Reshaping a nanobody against a Bacillota antitoxin

The starting design was a nanobody that rested on a largely helical face of its target, the antitoxin component of a Bacillota toxin-antitoxin system. Every structure and outcome here came from computation, and no binding was measured.

Target: MSFPNRDAQILAHILEYCNRVEKTLSRFGRNFDIFLEDQDYMDSVSMNLLQIGELAGKFSDAYVQETKPQMDWRAIKNMRNMFAHDYGSMDKDRIWQTATEDIPALKAYCERALTEDF

Starting nanobody: QVQLVESGGGLVQAGGSLRLSCAASGYTSSLKIMGWYRQAPGKERELVAGIELRSGSTYYADSVKGRFTISRDNAKNTVYLQMNSLKPEDTAVYYCAAKENLFEAYGYWGQGTQVTVSS

This is the structural model for those sequences.
Amino acid sequence: MSFPNRDAQILAHILEYCNRVEKTLSRFGRNFDIFLEDQDYMDSVSMNLLQIGELAGKFSDAYVQETKPQMDWRAIKNMRNMFAHDYGSMDKDRIWQTATEDIPALKAYCERALTEDF
Amino acid sequence: QVQLVESGGGLVQAGGSLRLSCAASGYTSSLKIMGWYRQAPGKERELVAGIELRSGSTYYADSVKGRFTISRDNAKNTVYLQMNSLKPEDTAVYYCAAKENLFEAYGYWGQGTQVTVSS
């Protein structure tokens, strides 16, 4: 008997949050002006991205080293710092770009890795 | 679609300075991050510094903080690495790298430029 792979469990949770980001984009509308005008939309996307960053910090050192040629987990882990402006304001352009342009690649990676590597 | 060309490497005495340049050409509007890696003989390639092209946000390896500064000139599609207070352990081939996606590993690489720091 073997225990479930913890890194695979982390990937599965990251994938779940990627799917929540996509569902939010679909529900509210994939339009930056709508995003800027709706605090609930911004809060939902931001929360899901920050959870992905938190989870990315929990991978084993071995998994991070093995997957380094494909993924930049350091960048994912540090999303909170990346979204902040001086004096604590949020970079809405950066949040939008991450959600619409970068999450699809992360989702595809998670799907492939869970199918092929575990 | 993107070519990266490094310049500015060479031989310098310990305590000296060098400035590396990396010019990007081709379809550069999609690039989000550029950075510098280095590889010493017998060692793994390591990230030295990176810069997000839109925001100017930077990051550095602990071994170079306070000595190296990365900067950008977006009009020229060029990033620079100012290397001050050089040490013999900084001797390596330095590679410029770029990526279009925040979360994926760097996908574009230059051919490298040799930096040699003599004691």

Numbering runs sequentially along each chain, without an antibody scheme. In the binder's CDR3, Phe103 lay against the target's Ile76, Met79, Thr98, Asp102 and Leu106, while the loop's backbone hydrogen-bonded to the target's Gln70, Asp72 and Asp102. Salt bridges from all three CDRs surrounded this patch. Each round edited the best design so far, which we call the template.

Round 1. Relative to the starting design, Ser55Gly in CDR2 with Leu102Arg in CDR3 seemed to favor complex formation in the prediction. Position 55 made no lasting contact either way. Leu102 had packed against the target's Ala75 and Met82. Arginine kept Met82 and added a salt bridge to Asp102 and hydrogen bonds to Gln97 and Thr98, despite approaching the target's positive Arg94. Those polar partners plausibly suited arginine, though the edits were never separated. Both entered the template.

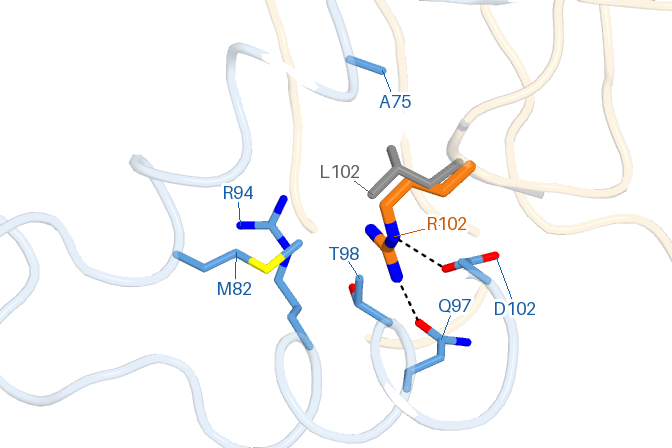
Leu102Arg near the target's Met82, Gln97, Thr98 and Asp102, with the old side chain gray, the new one orange and target residues blue. Here and below, any dashes link polar atoms that lie close in one sampled model; the text counts only contacts that most of the models share.

Round 2. The modeled complex suggested that Glu52Asp, in CDR2, left binding about unchanged. The shorter acid stopped packing against the target's Arg94 but kept the salt bridge, so charge may have mattered more than reach. The template stayed.

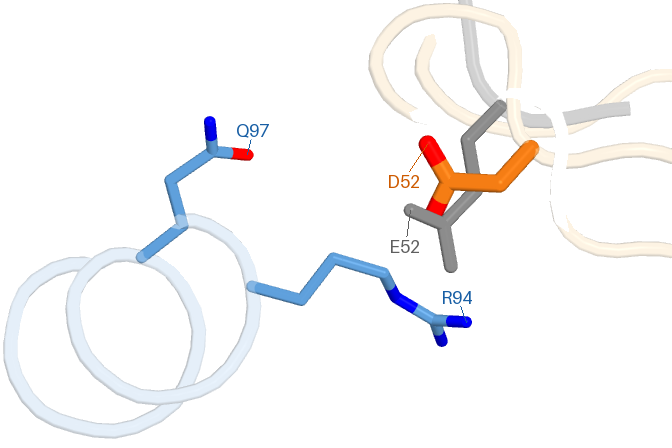
Glu52Asp beside the target's Arg94 and Gln97.

Round 3. For Asn101Thr with Ala105Thr, both in CDR3, we expected much weaker binding than the template's. Asn101 had hydrogen-bonded to the target's Asp102, which threonine hardly reached. Thr105 kept the backbone bond to the target's Gln70 and added contacts with Pro69 and Met71. Either the lost bond or the branched side chain at 105 could have been costly, and neither edit was kept.

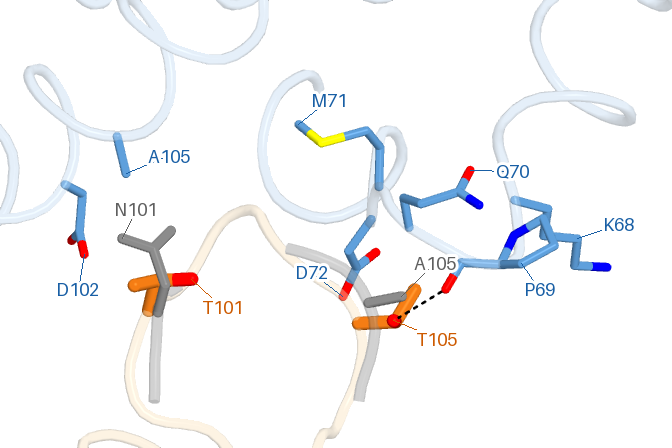
Asn101Thr and Ala105Thr with the target's Pro69, Gln70, Met71 and Asp102.

Round 4. The computed outcome of Ser57Gly in CDR2 with Asn101Tyr was negative for binding. Glycine gave up serine's hydrogen bond and packing with the target's Arg94. Tyrosine traded the bond to the target's Asp102 for packing on the target's Ala105. Each edit removed a polar contact, so either could explain the decline.

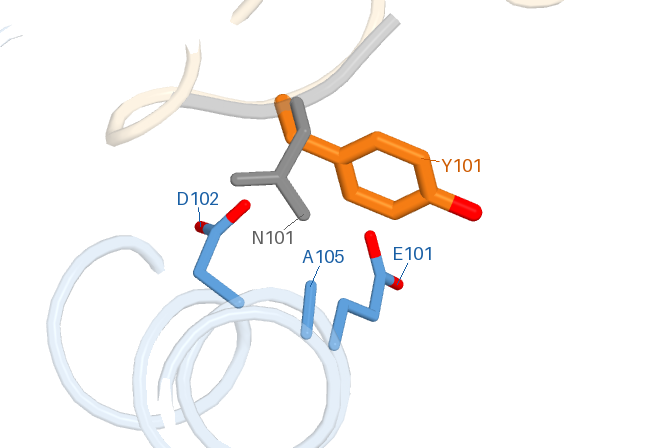
Asn101Tyr near the target's Glu101, Asp102 and Ala105.

Round 5. With Phe103Tyr and Ala105Leu, much of the predicted affinity was lost. The variant found no reliable placement, so its contacts could not be read. A hydroxyl may have suited the mostly nonpolar patch around the target's Ile76 and Met79 poorly, or leucine may have crowded the backbone bond to Gln70.

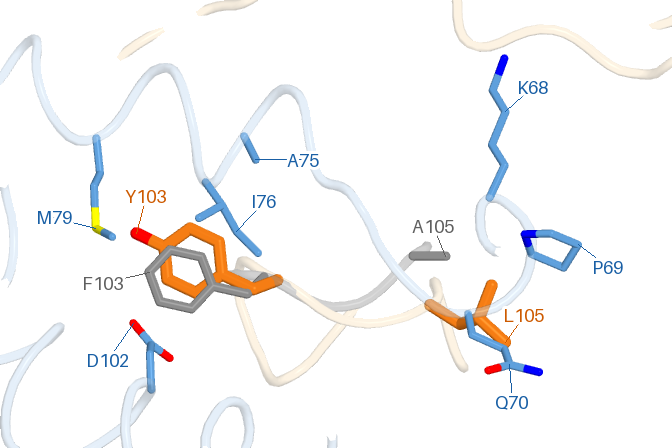
Phe103Tyr and Ala105Leu with the target's Gln70, Ile76 and Met79.

Round 6. Relative to the template, Lys32Tyr in CDR1 seemed to strongly disfavor the modeled complex. Lysine had packed on the target's Gln97 and formed salt bridges with Glu101 and Asp102, whereas tyrosine only grazed Gln97. The binder's Arg102 also lost its salt bridge. This lone edit suggested that the acidic patch needed a positive partner.

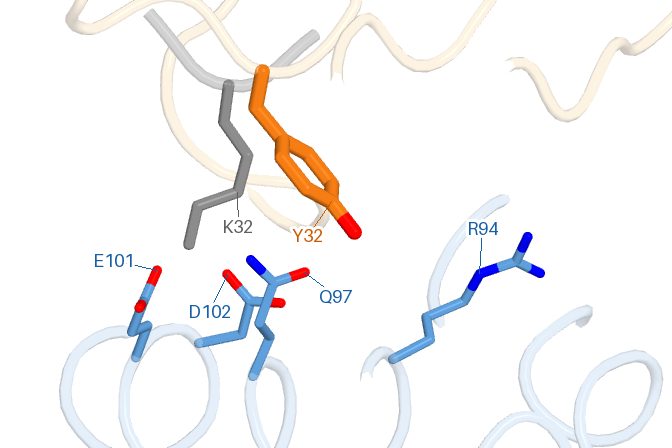
Lys32Tyr beside the target's Gln97, Glu101 and Asp102.

Round 7. The model suggested that Phe103Asn with Ala105His greatly loosened binding. No dependable pose emerged. Asparagine offered a small polar group where a ring had covered the target's Ile76, Met79 and Leu106, and histidine added bulk near Gln70. Either change might have unseated the loop.

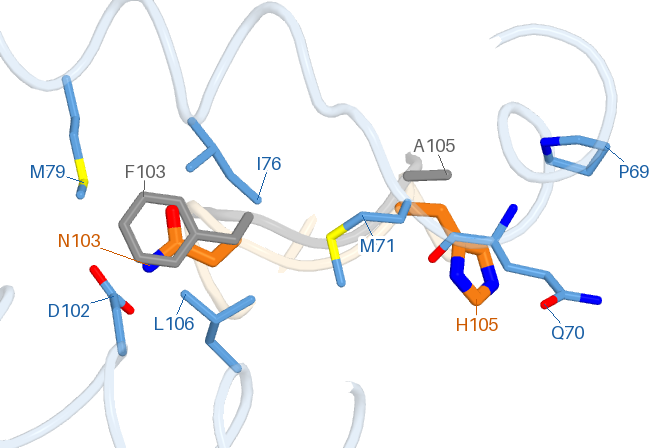
Phe103Asn and Ala105His with the target's Gln70, Ile76, Met79 and Leu106.

Round 8. For Lys32Tyr with Glu104Ala in CDR3, we expected far weaker binding. Tyrosine now packed on and hydrogen-bonded to the target's Gln97, but the lysine's salt bridges were again missing. Alanine, like glutamate, merely brushed the target. Since Lys32Tyr had done similar damage alone, we learned little about position 104.

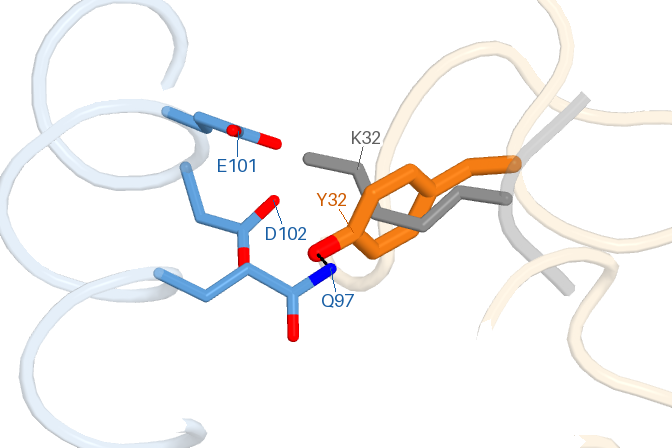
Lys32Tyr with the target's Gln97, Glu101 and Asp102.

Round 9. The computed outcome of Lys99Arg with Tyr106Gln, both in CDR3, was strongly negative for binding. Arginine preserved the salt bridge to the target's Asp72 and added packing, while position 106 stayed marginal. Elsewhere, the binder's Lys32 lost its bridge to the target's Asp102. Contacts at the edited sites did not explain so large a drop.

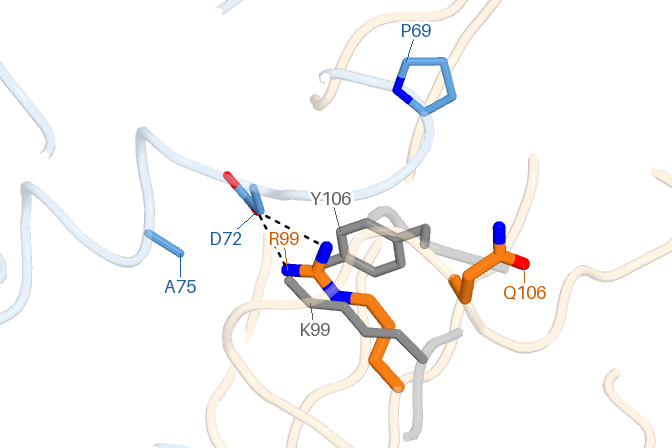
Lys99Arg and Tyr106Gln near the target's Pro69, Asp72 and Ala75.

Round 10. As a result of Arg102Tyr and Phe103Val, predicted affinity fell. Tyrosine hydrogen-bonded to the target's Arg94 but gave up arginine's bonds to Gln97, Thr98 and Asp102. Valine still touched the target's Ile76 and Leu106 and picked up Met71, but no longer reached Met79 or Thr98. Lost charge and a short side chain were both plausible causes.

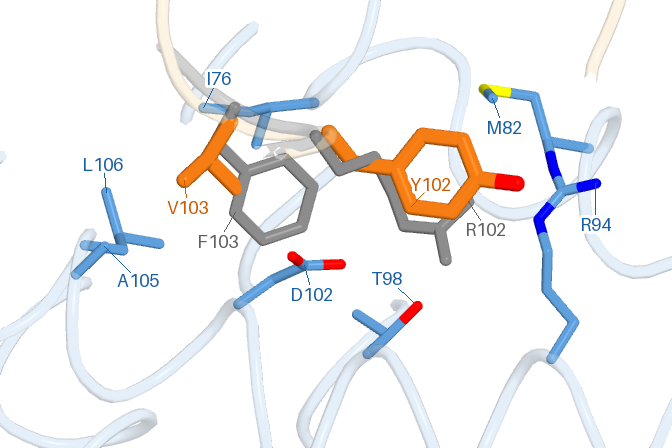
Arg102Tyr and Phe103Val with the target's Ile76, Met82, Arg94, Asp102 and Leu106.

Round 11. Relative to the template, Glu104Tyr with Ala105Val seemed to disfavor the predicted complex. Tyrosine packed on the target's Met71 and Ala105 and hydrogen-bonded to Arg112, while valine added packing on Pro69 and Met71. These gains did not explain the result, although the binder's Arg102 lost its bond to the target's Thr98. The template still held only the first round's edits.

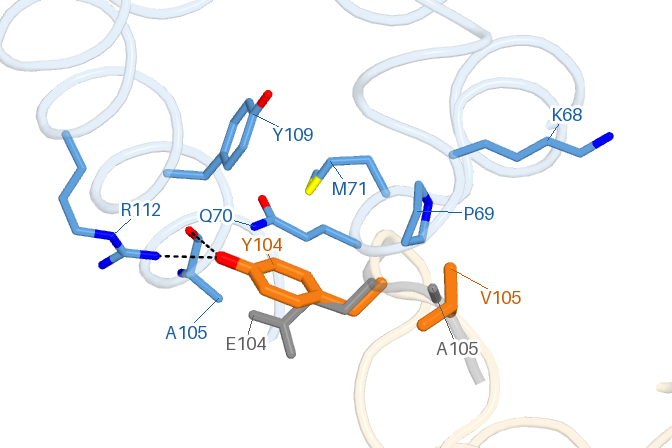
Glu104Tyr and Ala105Val with the target's Pro69, Met71, Ala105 and Arg112.

Round 12. The modeled complex suggested that Glu104Leu tightened binding. Glutamate had only skimmed the target, including the similarly charged Asp72. Leucine settled against the target's Met71 and Ala105, and the binder's neighboring Phe103 and Ala105 gained packing too. A nonpolar side chain apparently suited this surface better, and it joined the template.

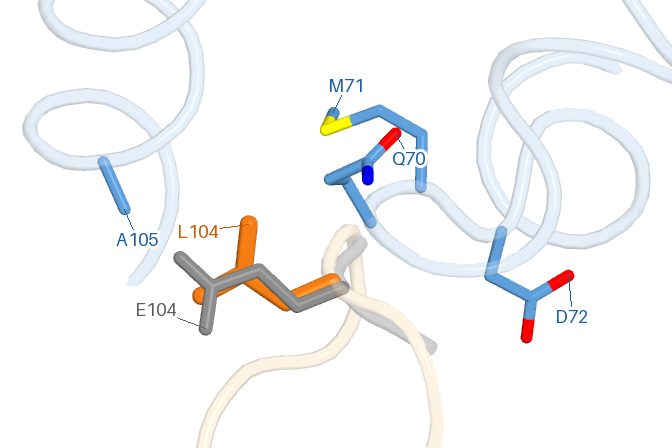
Glu104Leu beside the target's Met71, Asp72 and Ala105.

Round 13. For Arg54Tyr, in CDR2, we expected weaker binding than the template's. Arginine had formed a salt bridge with the target's Asp93, and tyrosine found no lasting partner. Losing that charge pair was the likeliest cause, so arginine stayed.

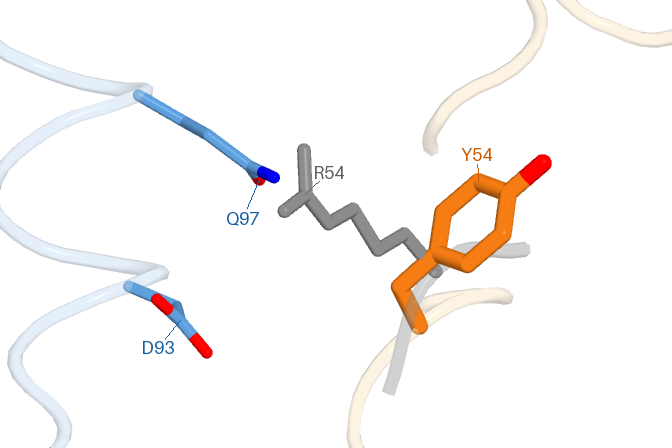
Arg54Tyr near the target's Asp93 and Gln97.

Round 14. The computed outcome of Tyr59Asp, in CDR2, was flat for binding. Tyrosine had packed on the target's Arg74. Aspartate formed a salt bridge with it and a hydrogen bond to Asn78, and the backbone of the binder's Tyr60 also engaged Arg74. The exchange seemed roughly even, and the template was unchanged.

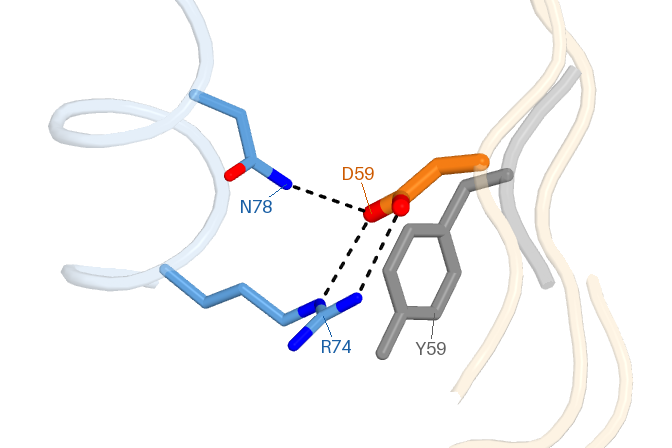
Tyr59Asp with the target's Arg74 and Asn78.

Round 15. As a result of Tyr59Asp with Phe103Leu, predicted affinity was gained. Aspartate again paired with the target's Arg74. Leucine retained phenylalanine's packing partners and its backbone bond to the target's Asp72. Because Tyr59Asp alone had been neutral, the gain probably came from leucine or from the combination, although the contacts at 103 did not show why. Both were carried forward.

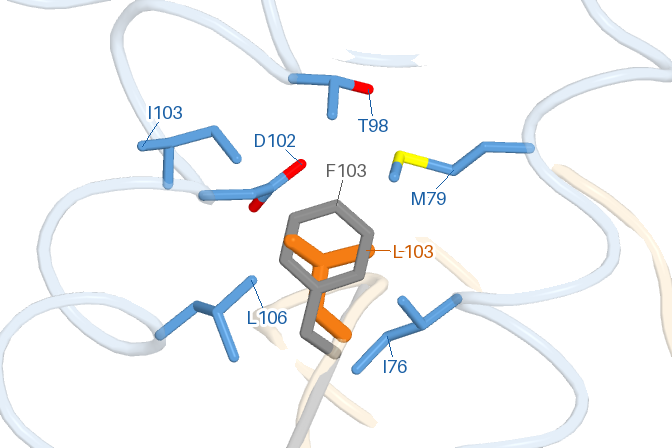
Phe103Leu among the target's Ile76, Met79, Thr98, Ile103 and Leu106.

Round 16. Relative to the template, Arg54Thr with Leu103Pro seemed to strongly disfavor complex formation, and the prediction offered no trustworthy pose. Threonine removed the charge facing the target's Asp93. Proline, short and lacking a backbone NH, may have disrupted both the packing and the backbone pairing with the target's Asp72. Neither was kept.

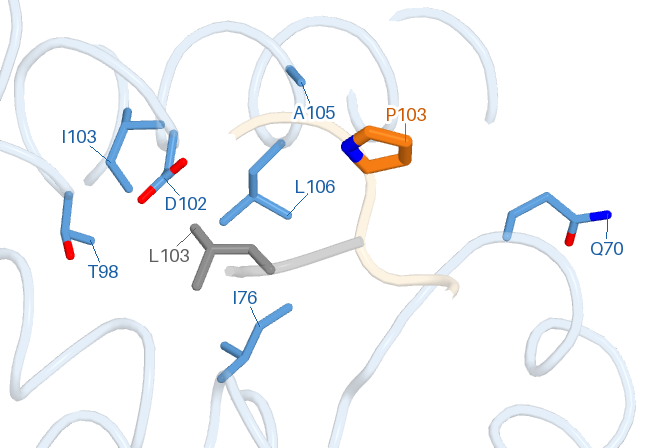
Leu103Pro, laid onto the earlier design's pose, with the target's Ile76, Thr98, Asp102 and Leu106.

The best design overall came from round 15 and carried Ser55Gly, Tyr59Asp, Leu102Arg, Phe103Leu and Glu104Leu. It was predicted to bind far better than the start, with a confidently modeled interface.

Final nanobody: QVQLVESGGGLVQAGGSLRLSCAASGYTSSLKIMGWYRQAPGKERELVAGIELRGGSTDYADSVKGRFTISRDNAKNTVYLQMNSLKPEDTAVYYCAAKENRLLAYGYWGQGTQVTVSS

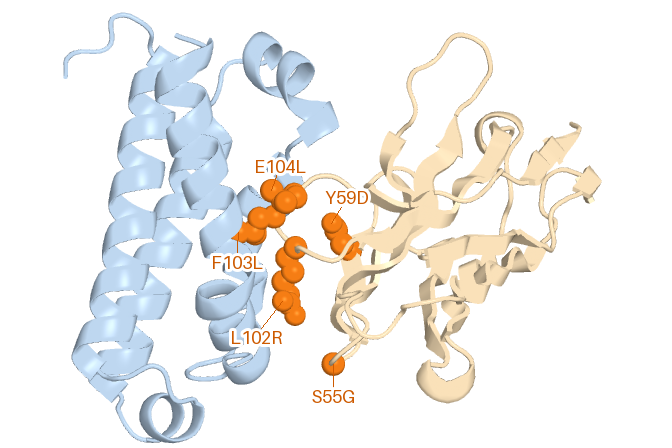
The whole final complex, with the target pale blue, the binder pale orange and side chains that differ from the start as orange spheres.

What, then, did this target want? The predictions favored a nonpolar CDR3 core: leucine at binder position 103 against the target's Ile76, Met79 and Leu106, and leucine at 104 against its Met71 and Ala105. Around that core they favored complementary charges, with the binder's Lys32 and Arg102 facing the acidic patch at Glu101 and Asp102, Arg54 facing Asp93, and Lys99 facing Asp72. Either acid served at binder position 52 opposite the target's Arg94, and tyrosine or aspartate served at 59 opposite Arg74.

The predictions argued most directly against tyrosine in place of the binder's Lys32 or Arg54. They also disfavored variants that replaced its Asn101, enlarged its Ala105, or put a polar residue, valine or proline at 103, though those edits always came in pairs and their separate costs remained uncertain.